# Mutations in a minibinder for the ribonuclease P protein component

The target is the ribonuclease P protein component from a Lentisphaerota bacterium, possibly a single domain of it.

Target sequence: MKREDVAGRSSRRLAFPSSRRLLAHALFQRVFAEGREAPGRFLVVWVSRSPDAGRRLGVVATKRTFHDAVDRNRAKRLIRESFRRIQHDFTDEPWELVVLARRRILEVKQPQVQDELSKLCARQGILRGSR

Starting binder sequence: MNEDGRELIKEALELLEKMFENGVETVADETDEIRTEAQMFYPREKSDKKLKELLKMAIEIMEEVFALEDNPNNEEAREKLEKYYEILKKVLSQ

Backbone model:
């Protein structure tokens, strides 16, 4: 399944579609190789230190897990909305986060996904307690 | 995990067959998908050294497919892909 961490319309005005593929490749290579894995019921997260000052999110929902594109897109939407709702709770240190959707994510709604994402990210040490 | 990894290697071979038959542009989405899963499986595979080497090869294959997509005249990438294709055919036919 394609990552959509830089979500946007494919545009003919963009001269460099391969640059987004290269950024996604580099993110996944770093995070899957070096990142700390924390599995949950609906999600698996990996977190690693960013190579620069940036913070990056990768979202994965594979065809091996979700045969129907509608289900894959729903899984990714649940993760991205959950991330958006907690985005201000993350620490200031630069991190990279990859979130993999597990099959059971289809059995729950956004609040449950958000709660687990928050717990997994806290376990990984990238959430602030004040938020 | 071992089973999903072996299936992914078969999918990489099938992608190469499709690419050679129908052109590199026909496999762009599949290339990205296989590369992502191979990058996920590779560091986790610790018990089957042969499978781990094949997963690393799958990542390299997908990078060369992307290089060929970016420049169809990239003869170095095409030559590497032909070699990988023969390797995968031999490994998976046995």
């Amino acid at each position: 399944m394609k990552r959509e961490d830089v979500a946007g319309r494919s545009s003919r005005r963009l001269a460099f579609p391969s640059s987004r593929r290269l950024l996604a490749h580099a993110l996944f290579q770093r995070v899957f190789a070096e990142g700390r894995e924390a599995p949950g019921r609906f999600l698996v997260v990996w977190v690693s230190r960013s190579p620069d000052a940036g913070r990056r999110l990768g979202v994965v929902a594979t065809k091996r897990t979700f045969h129907d594109a509608v289900d894959r897109n729903r899984a990714k939407r649940l993760i991205r909305e959950s991330f958006r709702r907690i985005q201000h709770d993350f620490t200031d240190e630069p991190w990279e986060l990859v979130v993999l959707a597990r099959r059971r994510i289809l059995e729950v709604k956004q609040p449950q996904v958000q709660d687990e994402l928050s717990k997994l990210c806290a376990r990984q040490g990238i959430l602030r307690g004040s938020r | 995990m071992n089973e999903d990894g072996r299936e992914l290697i078969k999918e990489a071979l099938e992608l190469l067959e499709k690419m050679f038959e129908n052109g590199v542009e026909t496999v762009a989405d599949e290339t990205d998908e296989i590369r992502t899963e191979a990058q996920m499986f590779y560091p986790r595979e610790k018990s089957d050294k042969k499978l781990k080497e094949l997963l690393k090869m799958a990542i390299e294959i997908m990078e060369e497919v992307f290089a060929l997509e970016d420049n169809p005249n990239n003869e170095e990438a095409r030559e590497k892909l032909e070699k990988y294709y023969e390797i995968l055919k031999k490994v998976l036919s046995q």

All structures and outcomes described here come from computational prediction, and none from experiment.

## Trial 1: I59E

I59E is predicted to destabilize the complex severely. In the parent, I59 on binder helix 3 only grazes target H25, and with glutamate there the binder cannot be placed reliably. So light a contact hardly explains the loss; a charge may be poorly tolerated where a hydrophobic side chain supports the binder's fold.

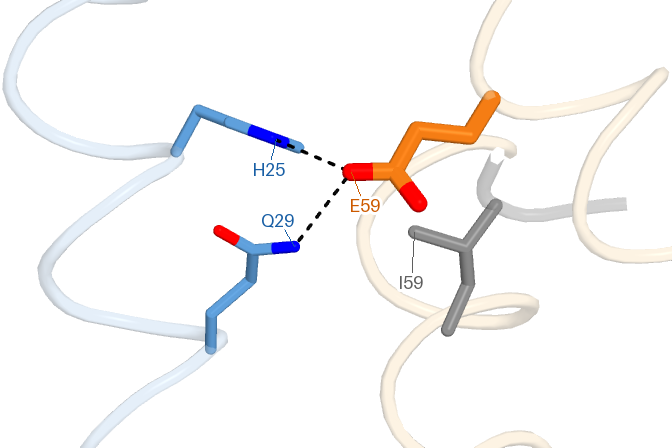
I59E near target H25 and Q29, with the old side chain in gray, the new one in orange and target residues in blue. Dashes in these pictures mark polar contacts in a single prediction; a bond that most other predictions lack is treated as absent in the text.

## Trial 2: D4E

D4E leaves the expected affinity essentially unchanged. Either acid at this helix 1 position rests against target R64, so the extra methylene appears to add little. Binder Q39 loses its contact with target F28 at no evident cost, and the parent stays.

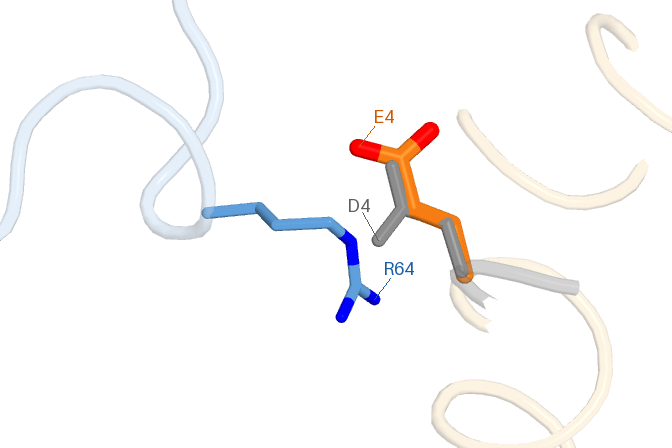
D4E beside target R64.

## Trial 3: D32N

The mutation D32N is expected to reduce affinity sharply. D32, on binder helix 2, has no consistent partner on the target, yet the variant has no trustworthy binding pose. The contacts leave this unexplained. Since asparagine is close to aspartate in shape, the lost negative charge may matter against this arginine-rich target.

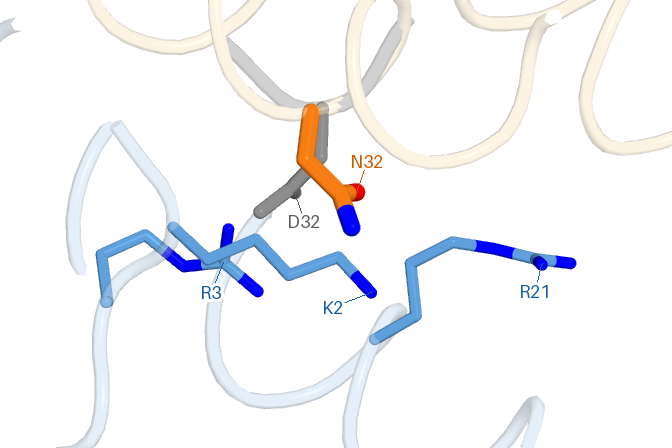
D32N, laid onto the parent's pose, with target K2, R3 and R21.

## Trial 4: M40F

M40F is predicted to destabilize the complex greatly. The parent's M40, on helix 2, lies against target F32 and W46, whereas the variant finds no dependable pose. A flexible methionine can mold itself to aromatic neighbors, and a rigid phenyl ring probably cannot fit the same space.

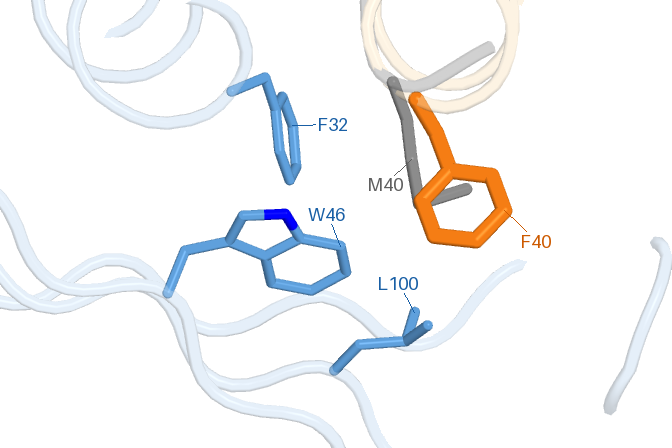
M40F, laid onto the parent's pose, with target F32, W46 and L100.

## Trial 5: D32E

With D32E, the predicted stability of the complex holds steady. The longer side chain just brushes target A24, where aspartate had no regular contact. Set beside D32N, this suggests that charge matters more than length here. The parent keeps D32.

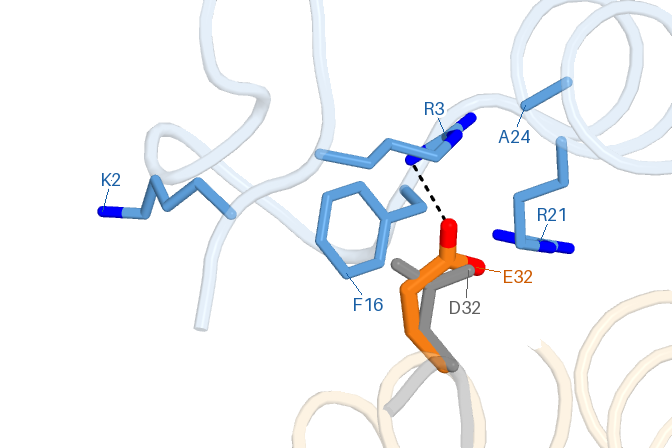
D32E with target K2, R3, F16, R21 and A24.

## Trial 6: E33Q

E33Q is expected to enhance affinity. In the parent, E33 on helix 2 touches target K63 and forms a salt bridge with it. Glutamine gives up the bridge, but hydrogen-bonds to the backbone of target A61 and K63 and lies along T62 and K63. An amide can donate hydrogen bonds as well as accept them, which may suit this loop better than a carboxylate does. The variant becomes the parent.

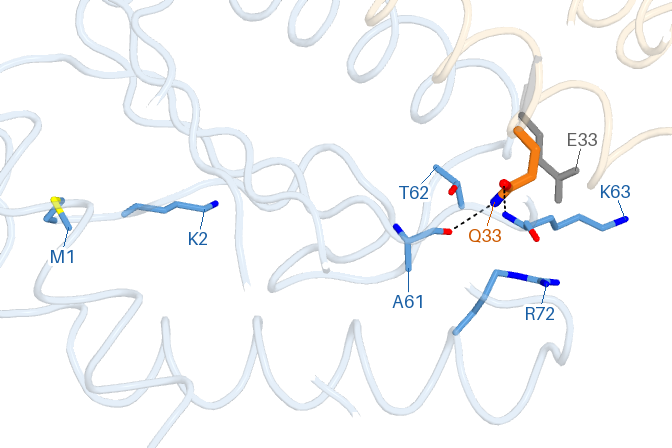
E33Q with target M1, K2, A61, T62, K63 and R72.

## Trial 7: R44Y

A large drop in affinity is predicted for R44Y. Binder R44 forms a salt bridge with E37 on a target strand, and with tyrosine in its place the binder's position becomes uncertain. The likely cause is the loss of a long, positively charged side chain opposite that acid.

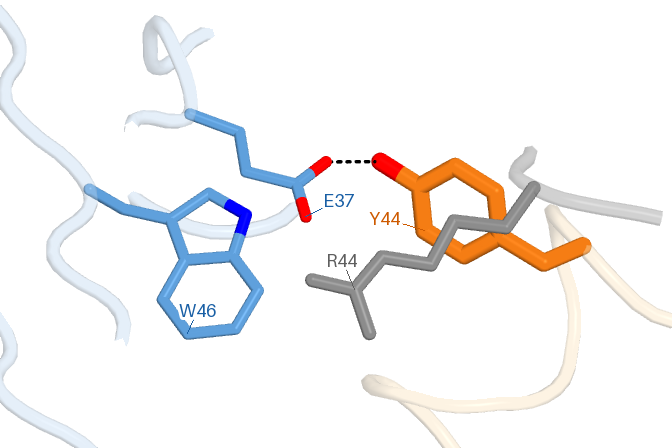
R44Y beside target E37 and W46.

## Trial 8: D70N

D70N is predicted to stabilize the complex. D70, on helix 3, hydrogen-bonds to target S18 and forms a salt bridge with target R21, while N70 makes no lasting contact. Helix 2 engages that arginine instead: binder A28 forms a backbone hydrogen bond with it, and binder D32 gains both a salt bridge to it and a hydrogen bond to target H25.

Removing a competing acid may free R21 for these partners. The gain comes even though binder Q33 loses its bond to target A61 and its contact with T62, and binder Q39 leaves target H25. The parent now carries E33Q+D70N.

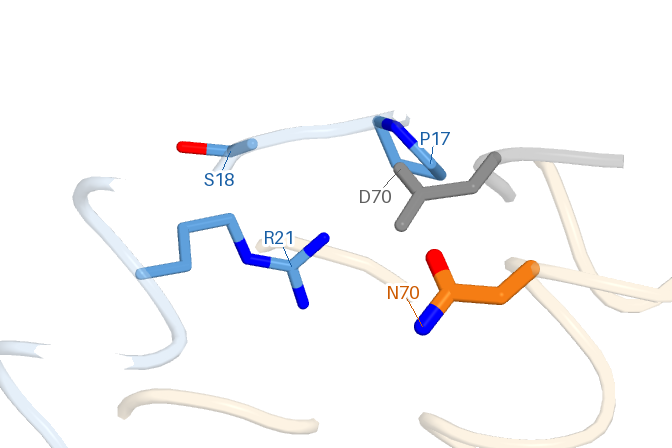
D70N with target P17, S18 and R21.

## Trial 9: E69L

E69L is expected to reduce affinity. Leucine at this helix 3 position abandons the salt bridge to target R21 and finds no other partner. Binder A28 and D32 also lose their bonds to R21, and D32 its bond to target H25. New contacts from binder Q33 to target T62 and binder E63 to H25 do not compensate. E69 may hold the arginine where helix 2 can reach it.

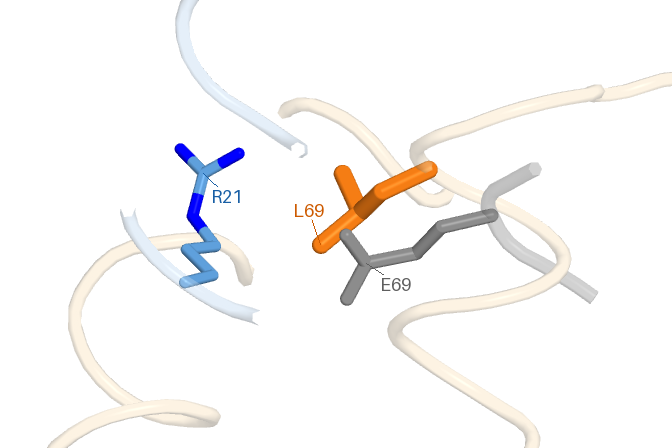
E69L beside target R21.

## Trial 10: E69D

Shortening the acid with E69D is predicted to destabilize the complex. Aspartate forms salt bridges with both target R21 and R13, but the pose shifts and binder A28 and D32 again lose their polar contacts. Binder Q33 regains target A61 and T62, and binder P43 meets target F32, without offsetting the loss. Glutamate's reach appears to matter along with its charge.

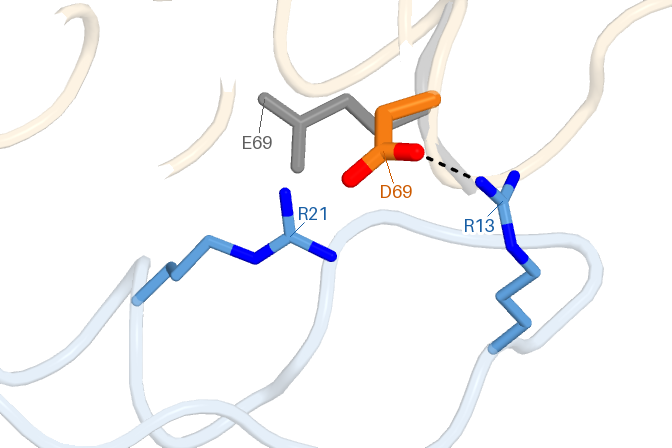
E69D with target R13 and R21, the parent laid onto the new pose.

## Trial 11: E11D

E11D has no appreciable effect on predicted affinity. Both acids form a salt bridge from binder helix 1 to target R64, whose flexible side chain can presumably accommodate either length. The parent retains E11.

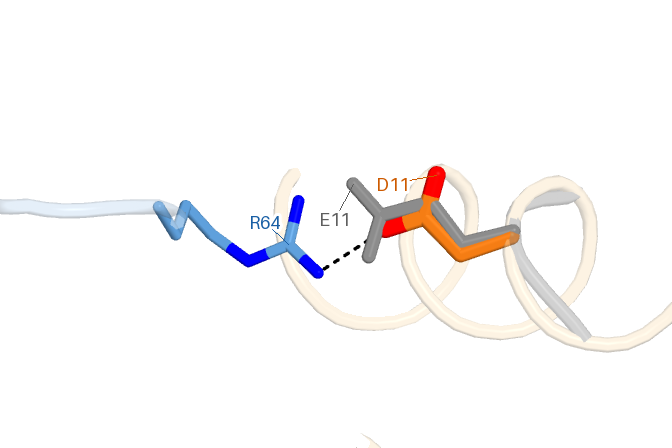
E11D with target R64, the parent laid onto the new pose.

## Trial 12: F66L

The complex is predicted to be about as stable with F66L as without it. The helix 3 phenylalanine lies against target R21, L22 and H25, while leucine reaches only L22. Binder E63 takes over from D32 in hydrogen-bonding to H25, which may help offset the lost packing. The ring seems dispensable, but the mutation is not carried forward.

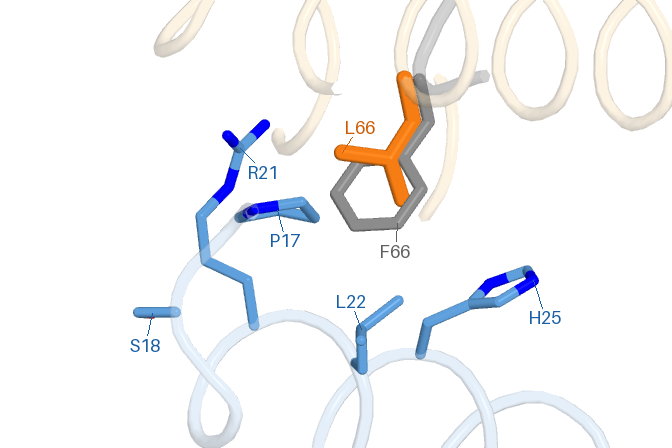
F66L with target P17, S18, R21, L22 and H25.

## Trial 13: N70L

N70L is expected to be neutral for affinity. Leucine skims target L14 and S18, where asparagine had no persistent contact. Since such different uncharged residues perform alike, the benefit of D70N probably comes from removing the charge. N70 remains in the parent.

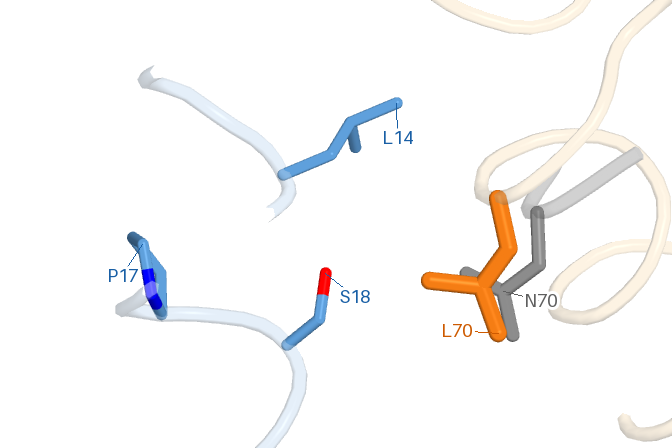
N70L with target L14, P17 and S18.

## Trial 14: E11Q

The prediction for E11Q is a less stable complex. The salt bridge to target R64 dwindles to a glancing contact, and although binder D4 forms its own bridge to that arginine, it does not make up the difference. Together with E11D, this points to charge as the useful feature at position 11.

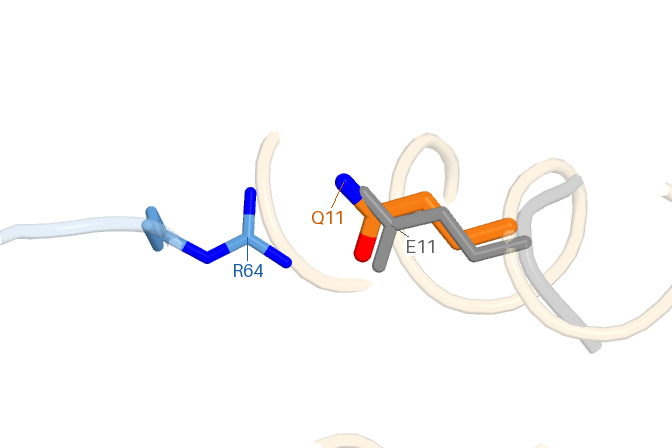
E11Q beside target R64.

## Trial 15: E37D

E37D on binder helix 2 is expected to reduce affinity substantially. Aspartate keeps the salt bridge to target R64 but loses glutamate's packing against target T62 and R64. Binder A28 also loses its backbone bond to target R21, while binder D32 settles against target H25. The extra methylene probably lets this acid pack and pair its charge at once.

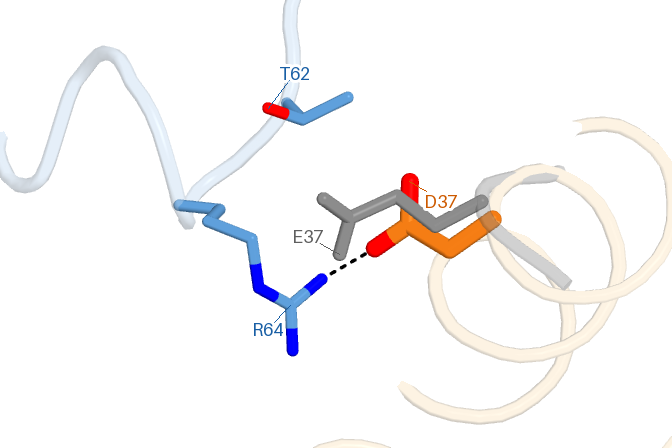
E37D with target T62 and R64.

## Trial 16: E69V

E69V is predicted to destabilize the complex markedly. Valine makes no sustained contact, and target R21 loses its bonds to binder positions 28, 32 and 69. The salt bridge from binder D29 to target K63 also goes, while binder Q33 and P43 gain the same contacts as with E69D. Like leucine and aspartate, valine lacks glutamate's combination of charge and reach; its poor helix propensity may add to the cost.

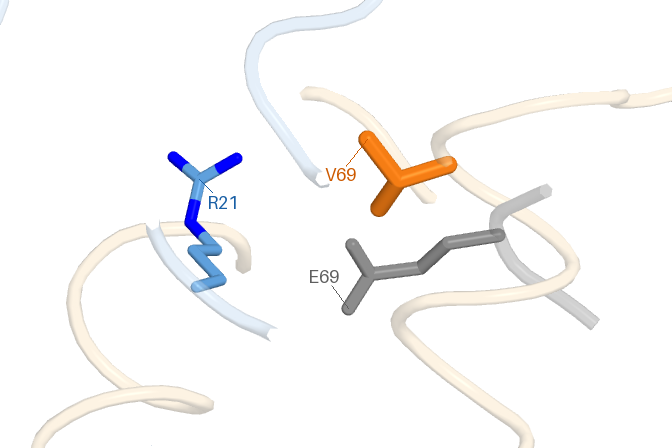
E69V beside target R21.

## Trial 17: R44L

Affinity is expected to fall steeply with R44L. In this parent, R44 pairs with target E37 and lies against target W46, and leucine does neither. The bridge from binder D29 to target K63 is lost too, and a new hydrogen bond from binder E37 to target T62 does not compensate. As with tyrosine, an uncharged side chain seems unable to replace the arginine.

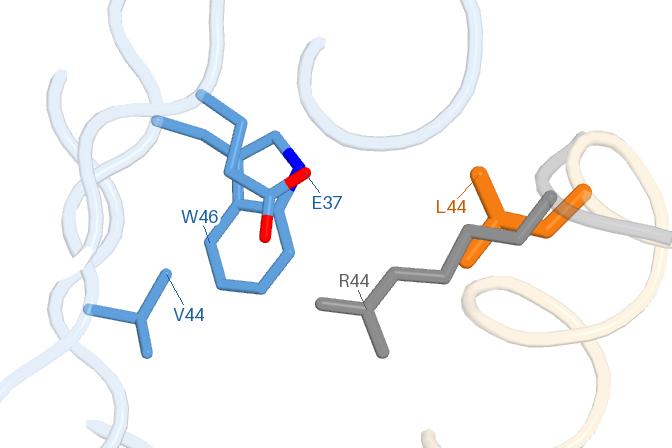
R44L with target E37, V44 and W46.

## Trial 18: M40F

M40F, now made in the E33Q+D70N parent, is again predicted to destabilize the complex severely. Methionine here nestles among target F32, W46 and L100, while the phenylalanine variant has no reliable pose. The same result in both backgrounds supports a poor fit for the ring.

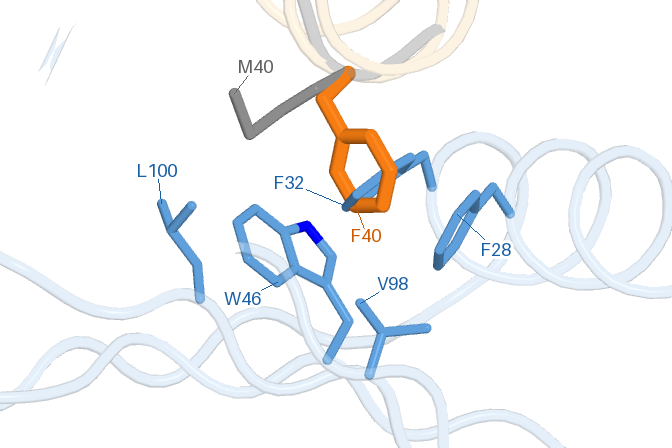
M40F, laid onto the parent's pose, with target F28, F32, W46, V98 and L100.

## The resulting design

The best design carries E33Q+D70N. It is predicted to form a far more stable complex than the starting binder, and its interface is modelled with confidence.

Final binder sequence: MNEDGRELIKEALELLEKMFENGVETVADETDQIRTEAQMFYPREKSDKKLKELLKMAIEIMEEVFALENNPNNEEAREKLEKYYEILKKVLSQ

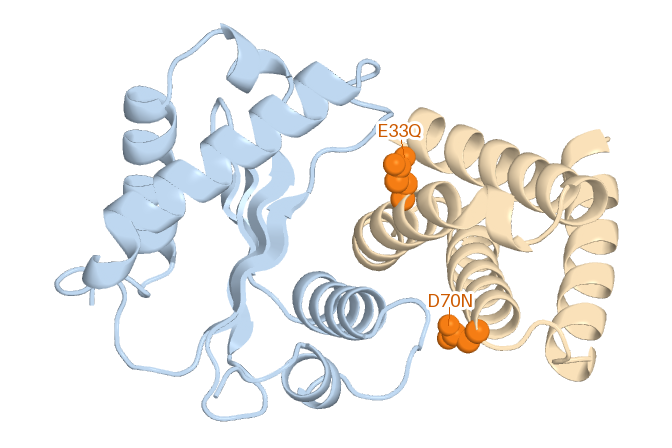
The whole final complex, with the target in pale blue, the binder in pale orange and the side chains that differ from the start as orange spheres.

## What this target wants from a binder

The predictions favor a small hydrophobic center on binder helix 2, flanked by well-placed charges. Methionine at binder position 40 fits against target F32, W46 and L100, and the untested binder T36 lies against target F28 and V60. Arginine at binder position 44 serves both target E37 and W46.

At target R64, the favored partners are a full-length glutamate at binder position 37 and an acid of either length at 11. At target R21, they are glutamate at binder position 69 and an acid at 32. More negative charge is not always better: glutamine is preferred to glutamate at binder position 33, and an uncharged residue to aspartate at 70. Binder position 4 accepts either acid, and 66 either phenylalanine or leucine.

The predictions argue against phenylalanine at binder position 40, glutamate in place of I59, removing the charge at 11, 32, 44 or 69, and shortening the glutamates at 37 and 69.